The target was the ribosome hibernation promoting factor of Campylobacterales, or possibly one domain of it: MHTIITSRHFELTDAMKDYILSLTQSLEKYQLDILNTRVVVTYQEKKGSKKGEKKKKRAFGIDITLALAHSNTLVINQIDKDFYSAVDLAISRMHKILRRYHDKLNQKRAIPAQDIMAETILREEALANKGEDEIVPMDLDLHKPLDIEDALERLKSSSQQFFVFNDKDSKMRVIYKRIDGKYGLY

The starting design was a 66-residue minibinder: HMTRDDVIRLLGEFMRYIDRELAAFDAENGGEDEAGFQRLKDELQREFAALLRFLVADAEEDRRNQ

The two are predicted to dock like this:
Amino acid sequence: MHTIITSRHFELTDAMKDYILSLTQSLEKYQLDILNTRVVVTYQEKKGSKKGEKKKKRAFGIDITLALAHSNTLVINQIDKDFYSAVDLAISRMHKILRRYHDKLNQKRAIPAQDIMAETILREEALANKGEDEIVPMDLDLHKPLDIEDALERLKSSSQQFFVFNDKDSKMRVIYKRIDGKYGLY
Amino acid sequence: HMTRDDVIRLLGEFMRYIDRELAAFDAENGGEDEAGFQRLKDELQREFAALLRFLVADAEEDRRNQ
């Protein structure tokens, strides 16, 4: 599991980073094949909303994104006045979600015919949602003329934001449209 | 065919791309356009989810064609 930790509006200490890393690693126990984890910690100050109130409310927001090998992205948003409490609550909620997800997958591993049909239906619904809210990476950028020209032609003829191809070094790459109008390459 | 490690690397690079785009948005707006920041974040998170689904679907199609 590869974990990326960032902060917004404050600076994370090494102790805070180590705490987050320790707790996100505990999520591996469900054996759900977590590919990547992204954690963003945001510090917020809010003005009092009452007439005449003077104290700003301070809070930490914790956003956790898990990328699972079964095509699922799980997202948690948690807020608390205390950093450690916010992380603890976010991780606790993620444990509950992962336990339920783990139990669903174990049920499908004991595959009666009805479970196969239910799993097929769930996968078809996920693919159909892609068609209604067509979510594709956006951007234009160029790499090696032969590869880029073919990928660009296909992207221009479709609503897709990205295209996968092999580069000169025999590496599988993903080219995608950026918001700034350039290509991103992975 | 992409290996599991290749998928992890590409998704990790896209997560870092998300971080760079959001940091640039804050820098351009002095950290004061919270609604715009949340819209961009939500858009980039949806693109990440679509990329994940794409990479998994591509691997499954290759296995079936063998």

The site lay largely on target strands and their adjoining loops. The binder's first helix reached target Leu35 to Arg38 as well as Tyr176 and Tyr186, while its second ran past target Arg8, Asp63, Ala67, Ser71 and Phe162. All structures and effects described here were computed rather than measured. Each mutant was made from, and compared with, the parent, meaning the best design up to that point.

The first mutant was Phe37→Tyr/Asp58→Arg, both in the second helix. Binder Phe37 had rested against target Arg8, and Asp58 had no consistent partner. This binder was expected to hold the target more avidly than the starting design, and it became the parent. Tyr37 kept the Arg8 contact, Arg58 reached target Leu140 and Leu142, and binder Asp19 gained a hydrogen bond to target Thr6. Arginine's long aliphatic stem may have suited the leucines better than a short carboxylate did, although neither change could be credited alone.

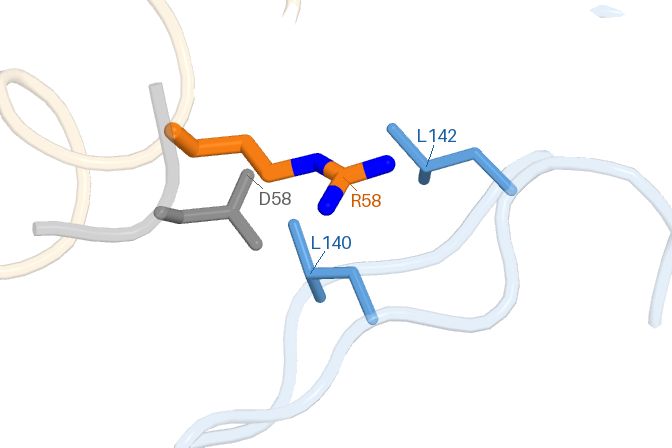
Asp58→Arg beside target Leu140 and Leu142, with the old side chain in gray, the new one in orange and target residues in blue. The close-ups each come from a single predicted structure, whose polar contacts are dashed; the text counts only contacts that most of the models share.

Tyr37→Leu/Glu47→Tyr replaced the ring lying on target Arg8 and a second-helix glutamate that grazed target Lys177 and Ile179. Its predicted effect was to reduce binding greatly, and the parent was kept. The complex could not be modelled reliably, so no new contacts could be assigned. Leucine may have been a poor substitute for a flat ring against arginine, or the bulky Tyr47 may not have fitted.

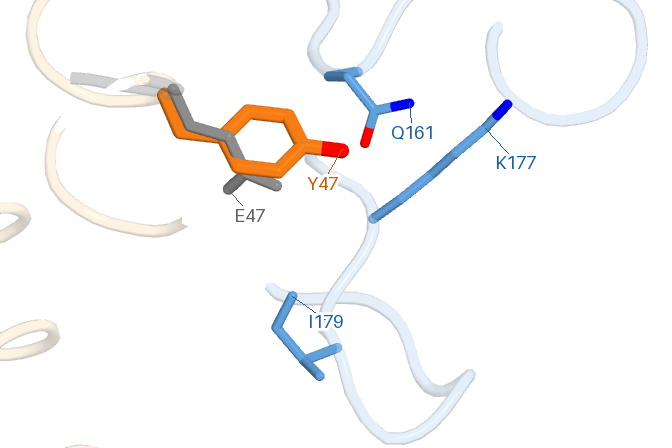
Glu47→Tyr overlaid on the parent's pose, with target Gln161, Lys177 and Ile179.

Arg58→Met removed the charge from the binder residue lying against target Leu140 and Leu142. With this change, computed binding stayed about level, and arginine was retained. Met58 settled against target Met172 instead. A positive charge therefore seemed unnecessary here, perhaps because either long side chain could find nonpolar surface nearby.

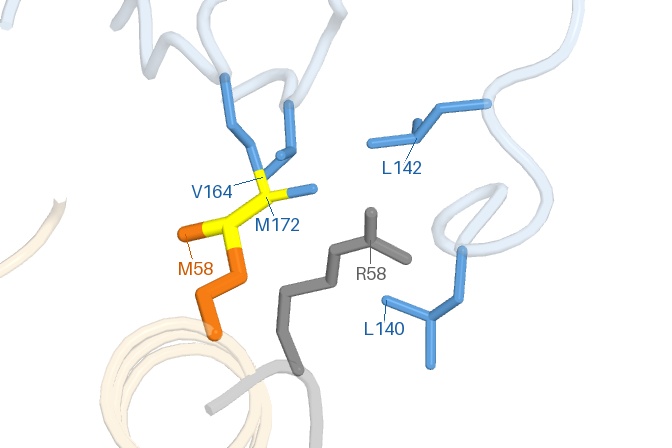
Arg58→Met among target Leu140, Leu142, Val164 and Met172.

Leu52→His altered a second-helix residue that had touched target Ala67 and Ser71. It was predicted to make a better binder than the parent and was carried forward. His52 nestled against target Ala67, Leu68, Asn72 and Thr73, hydrogen bonding to the backbone of Leu68 and Thr73 and to the Thr73 side chain. Elsewhere, binder Phe48 gained contact with target Thr65, and binder Arg53 lost contact with target Ser71. The imidazole probably suited this junction of strand and loop because it could both pack and pair with polar groups, whereas a leucine side chain could only pack.

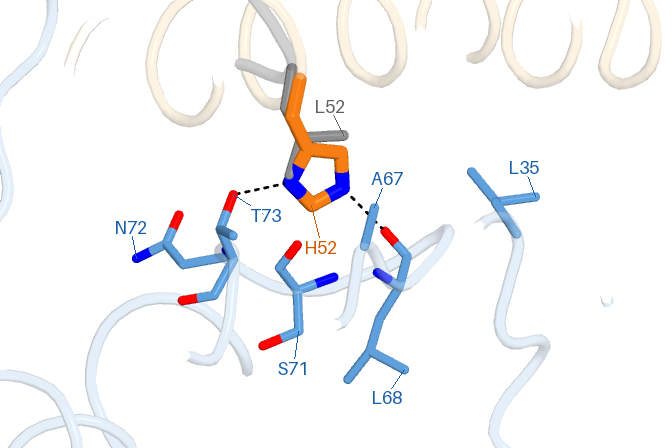
Leu52→His with target Leu35, Ala67, Leu68, Ser71, Asn72 and Thr73.

Met15→Glu/Leu51→Phe placed a change in each helix. Binder Met15 had lain across target Ile4, Asn36, Thr37 and Arg38, and binder Leu51 against target Phe162 and Val174. The prediction pointed to a loss in affinity, and the mutant was set aside. The binder shifted: Glu15 formed a salt bridge with Arg38 and still touched Ile4 but left Asn36 and Thr37, while Phe51 kept the leucine's partners. New contacts appeared at target Tyr176 and Tyr186, but binder Ile8 lost its backbone hydrogen bond to Asn36, and binder Ile18 parted from Arg38. The salt bridge may not have repaid the lost methionine packing, though this mutant could not separate the two changes.

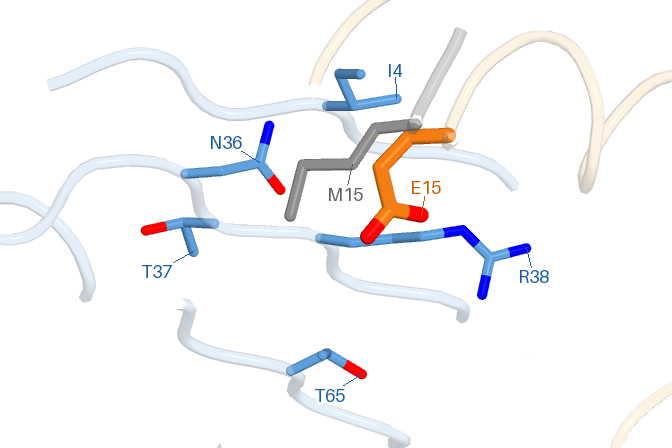
Met15→Glu with target Ile4, Asn36, Thr37, Arg38 and Thr65.

Ile18→Gln put an amide in place of a first-helix side chain that leaned on target Arg38. The mutant was expected to bind about as avidly as the parent and was not adopted. Gln18 still lay against Arg38 despite a shift in pose, suggesting that this contact did not require a branched hydrocarbon.

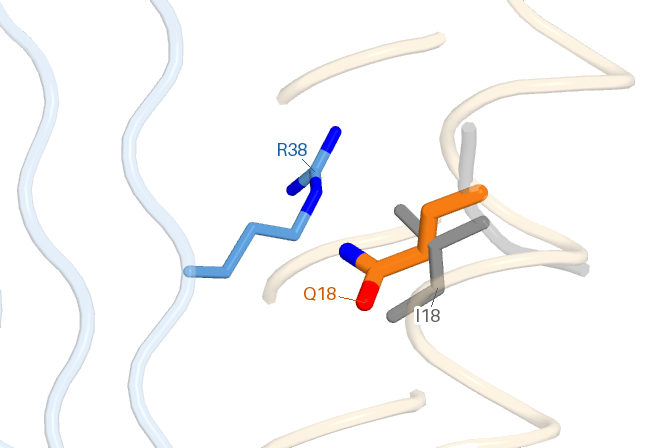
Ile18→Gln next to target Arg38.

Leu51→Phe was then made alone, enlarging the residue that touched target Phe162 and Val174. It did essentially nothing to predicted binding, and leucine stayed. The binder moved and Phe51 had no persistent partner, so the contacts did not explain the tolerance. The result did implicate Met15→Glu as the likelier cause of the earlier double mutant's decline.

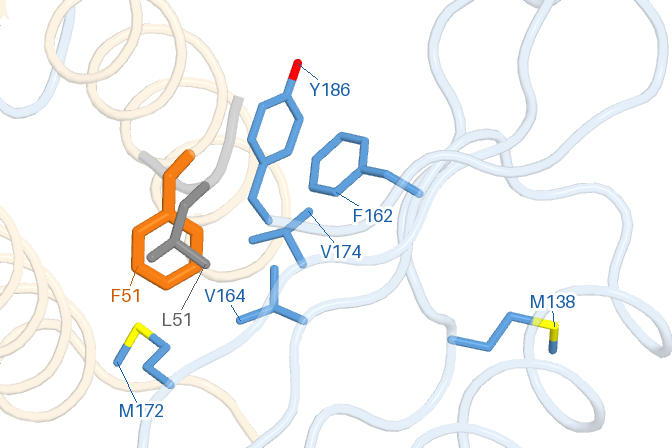
Leu51→Phe with target Met138, Phe162, Val164, Met172, Val174 and Tyr186.

Arg53→Lys/Val56→Leu changed second-helix residues that touched Asn72 and Ala69, respectively, in a target loop. Modelled binding stayed put, and the parent was unchanged. Lys53 only brushed Asn72, while Leu56 remained on Ala69. In a shifted pose, binder Met2, Tyr17 and Phe54 picked up target Tyr186, Gln161 and Val174, respectively. Both changes preserved side-chain character, which may explain why they mattered little together.

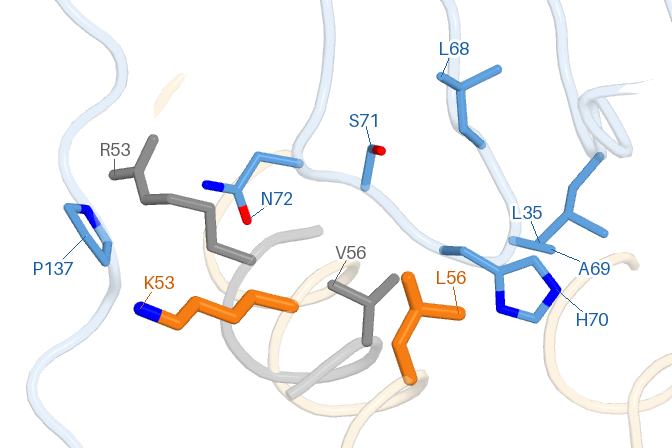
Arg53→Lys/Val56→Leu near target Leu68 to Asn72, Leu35 and Pro137.

Gly31→Gln added a side chain in the loop between the binder's helices, where glycine had made only glancing contact with target His9. It was predicted to leave binding much as it was and was not kept. Gln31 lay against His9 and hydrogen bonded to it. Such a bond may have gained little once competition from water and the ordering of a flexible side chain were paid for.

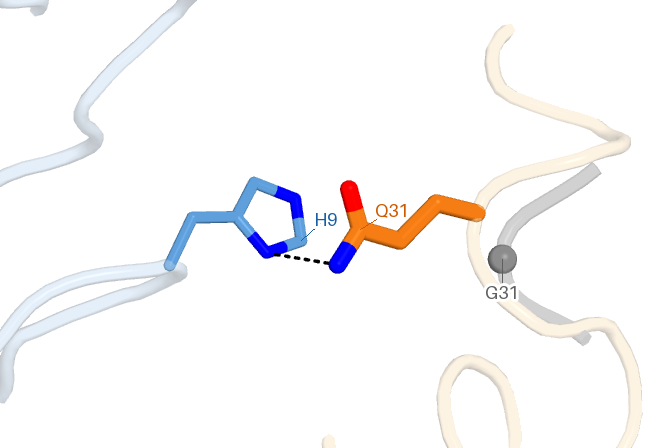
Gly31→Gln beside target His9.

In Glu21→Gln/Arg53→Lys, the first-helix glutamate had touched target Ile179 and hydrogen bonded to its backbone, and the arginine had rested on target Asn72. The prediction indicated no real difference in affinity, so the parent stood. Gln21 made no lasting contact, and Lys53 again scarcely reached Asn72. Neither original contact appeared to contribute much.

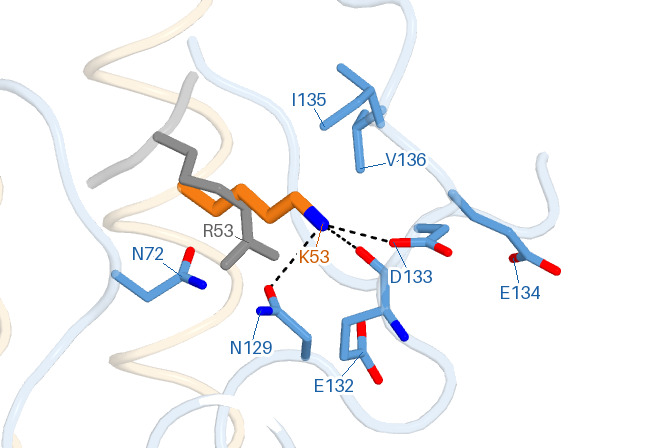
Arg53→Lys with target Asn72, Asn129 and Glu132 to Val136.

Asp19→Arg reversed the charge of a first-helix residue that hydrogen bonded to target Thr6 and formed a salt bridge with target Arg38. This binder was expected to bind far less avidly than the parent and was discarded. No dependable pose emerged. The likely cause was that a short acid paired with Arg38 had given way to a long cation that would repel it.

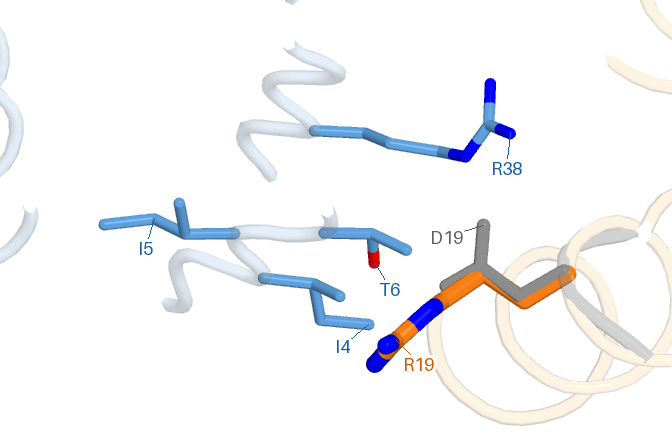
Asp19→Arg overlaid on the parent's pose, with target Ile4, Ile5, Thr6 and Arg38.

Ala49→Gly took the methyl group from a second-helix residue that lay just within reach of target Thr73. Predicted binding was about the same as the parent's, and alanine stayed. Gly49 made similarly faint contact with Thr73, suggesting that the methyl group had added little to the interface.

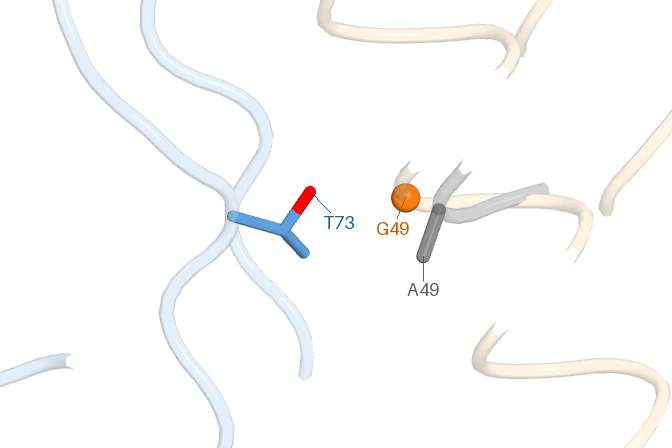
Ala49→Gly beside target Thr73.

Gln45→Arg altered a second-helix residue that only skimmed target Arg38, Thr65 and Val75. Its computed effect was to reduce binding sharply, and glutamine was retained. The mutant could not be placed on the target with confidence. A larger, positive side chain may have crowded the interface or repelled Arg38, so light contact had not meant freedom to substitute.

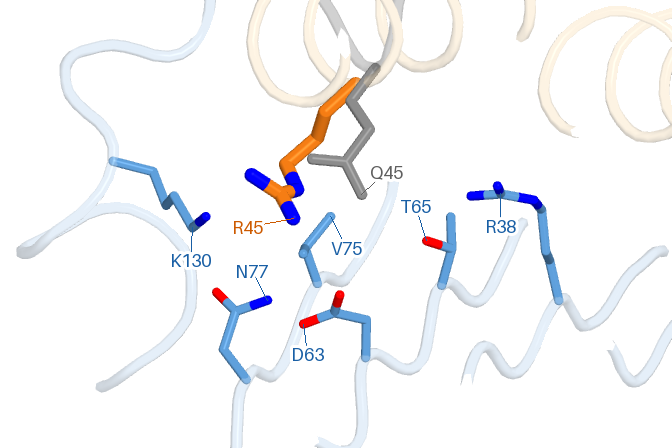
Gln45→Arg overlaid on the parent's pose, with target Arg38, Asp63, Thr65, Val75, Asn77 and Lys130.

Ile8→Asn/Ile18→Asn made two first-helix positions polar. Binder Ile8 had packed against target His2 and Leu35, with a backbone hydrogen bond to target Asn36, and Ile18 had touched target Arg38. With these changes predicted binding fell steeply, and neither was kept. In the displaced binder, Asn8 retained Leu35 and the backbone bond and added a hydrogen bond to Asn36, but lost His2. Asn18 had no stable partner, and binder Asp19 no longer packed against target Thr6. Lost nonpolar surface probably outweighed the new bond. The tolerance of Gln18 cast suspicion on position 8, but the shorter Asn18 could also have been responsible.

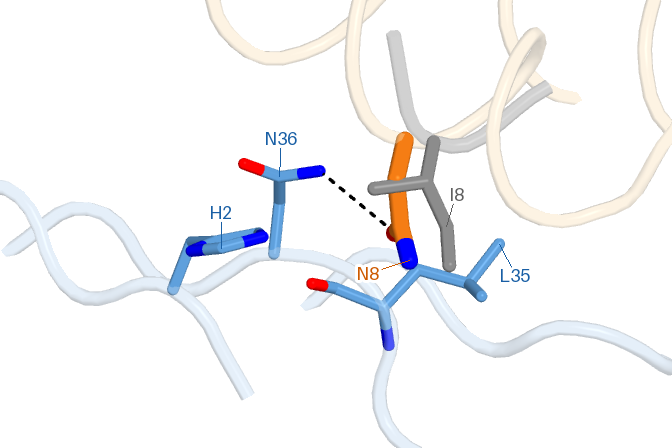
Ile8→Asn with target His2, Leu35 and Asn36.

Val7→Leu/Leu40→Ser enlarged a first-helix residue at the fringe of target Leu35 and Asn36 and shortened a second-helix residue lying on target Ile179. The pair was predicted to make a much poorer binder and was rejected. Neither new side chain held a contact, the pose changed, and binder Asp19 and Val56 lost their packing against target Thr6 and Ala69, respectively. Serine may have been too small and polar to cover Ile179, or the extra bulk at position 7 may have displaced the helix.

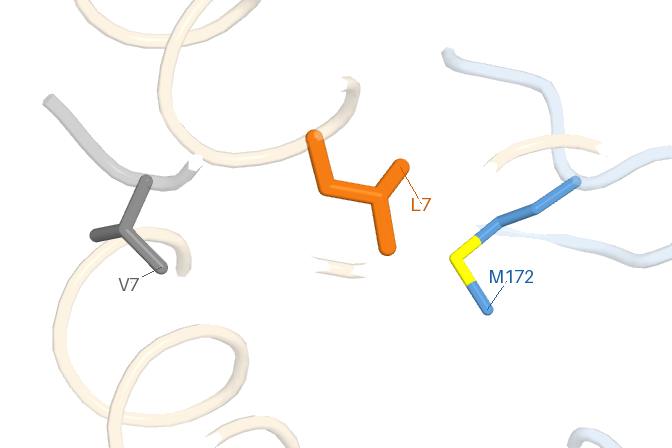
Val7→Leu near target Met172, with the parent binder overlaid on the mutant's pose.

Tyr17→Ser/His52→Val removed a ring from each helix. Binder Tyr17 had lain against target Tyr176 and Arg178 and hydrogen bonded to the backbone of target Lys177, while His52 had bonded to target Leu68 and Thr73. The prediction pointed to a large loss in affinity, and the parent was kept. No trustworthy pose was obtained. Valine could not supply the histidine's side-chain hydrogen bonds, and serine probably lacked the tyrosine's reach, but their shares of the loss were unresolved.

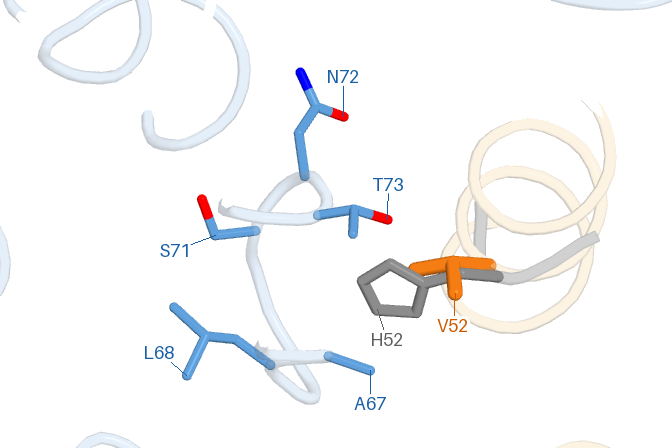
His52→Val overlaid on the parent's pose, with target Ala67, Leu68, Ser71, Asn72 and Thr73.

The best design overall carried Phe37→Tyr/Leu52→His/Asp58→Arg, had a confidently modelled interface and was predicted to bind far better than the start: HMTRDDVIRLLGEFMRYIDRELAAFDAENGGEDEAGYQRLKDELQREFAALHRFLVARAEEDRRNQ

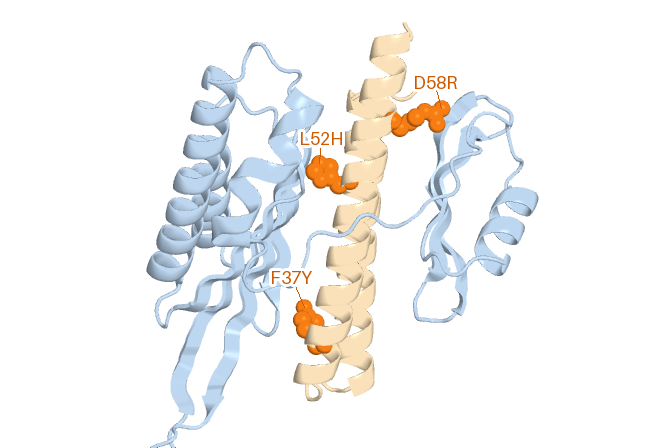
The final complex, with the target in pale blue, the binder in pale orange and the side chains that differ from the start as orange spheres.

Overall, the predictions favored a binder that combined nonpolar packing with well-placed polar groups. The clearest preference was for histidine at binder position 52, bonding to target Leu68 and Thr73. Around target Arg38, they favored an acid at binder position 19 and probably a flexible nonpolar residue at 15, and strongly disfavored arginine at 19 or 45. Paired changes suggested, less securely, keeping binder Tyr37 on target Arg8, binder Tyr17 on target Tyr176 and Arg178, and hydrophobic residues at binder positions 8 and 40 against target Leu35 and Ile179. A long side chain, charged or not, served at binder position 58. The changes tried at binder positions 21, 31, 49, 53 and 56 made little predicted difference. The main things to avoid were positive charge near Arg38 and, probably, small polar replacements for well-packed side chains, even where they offered a new hydrogen bond.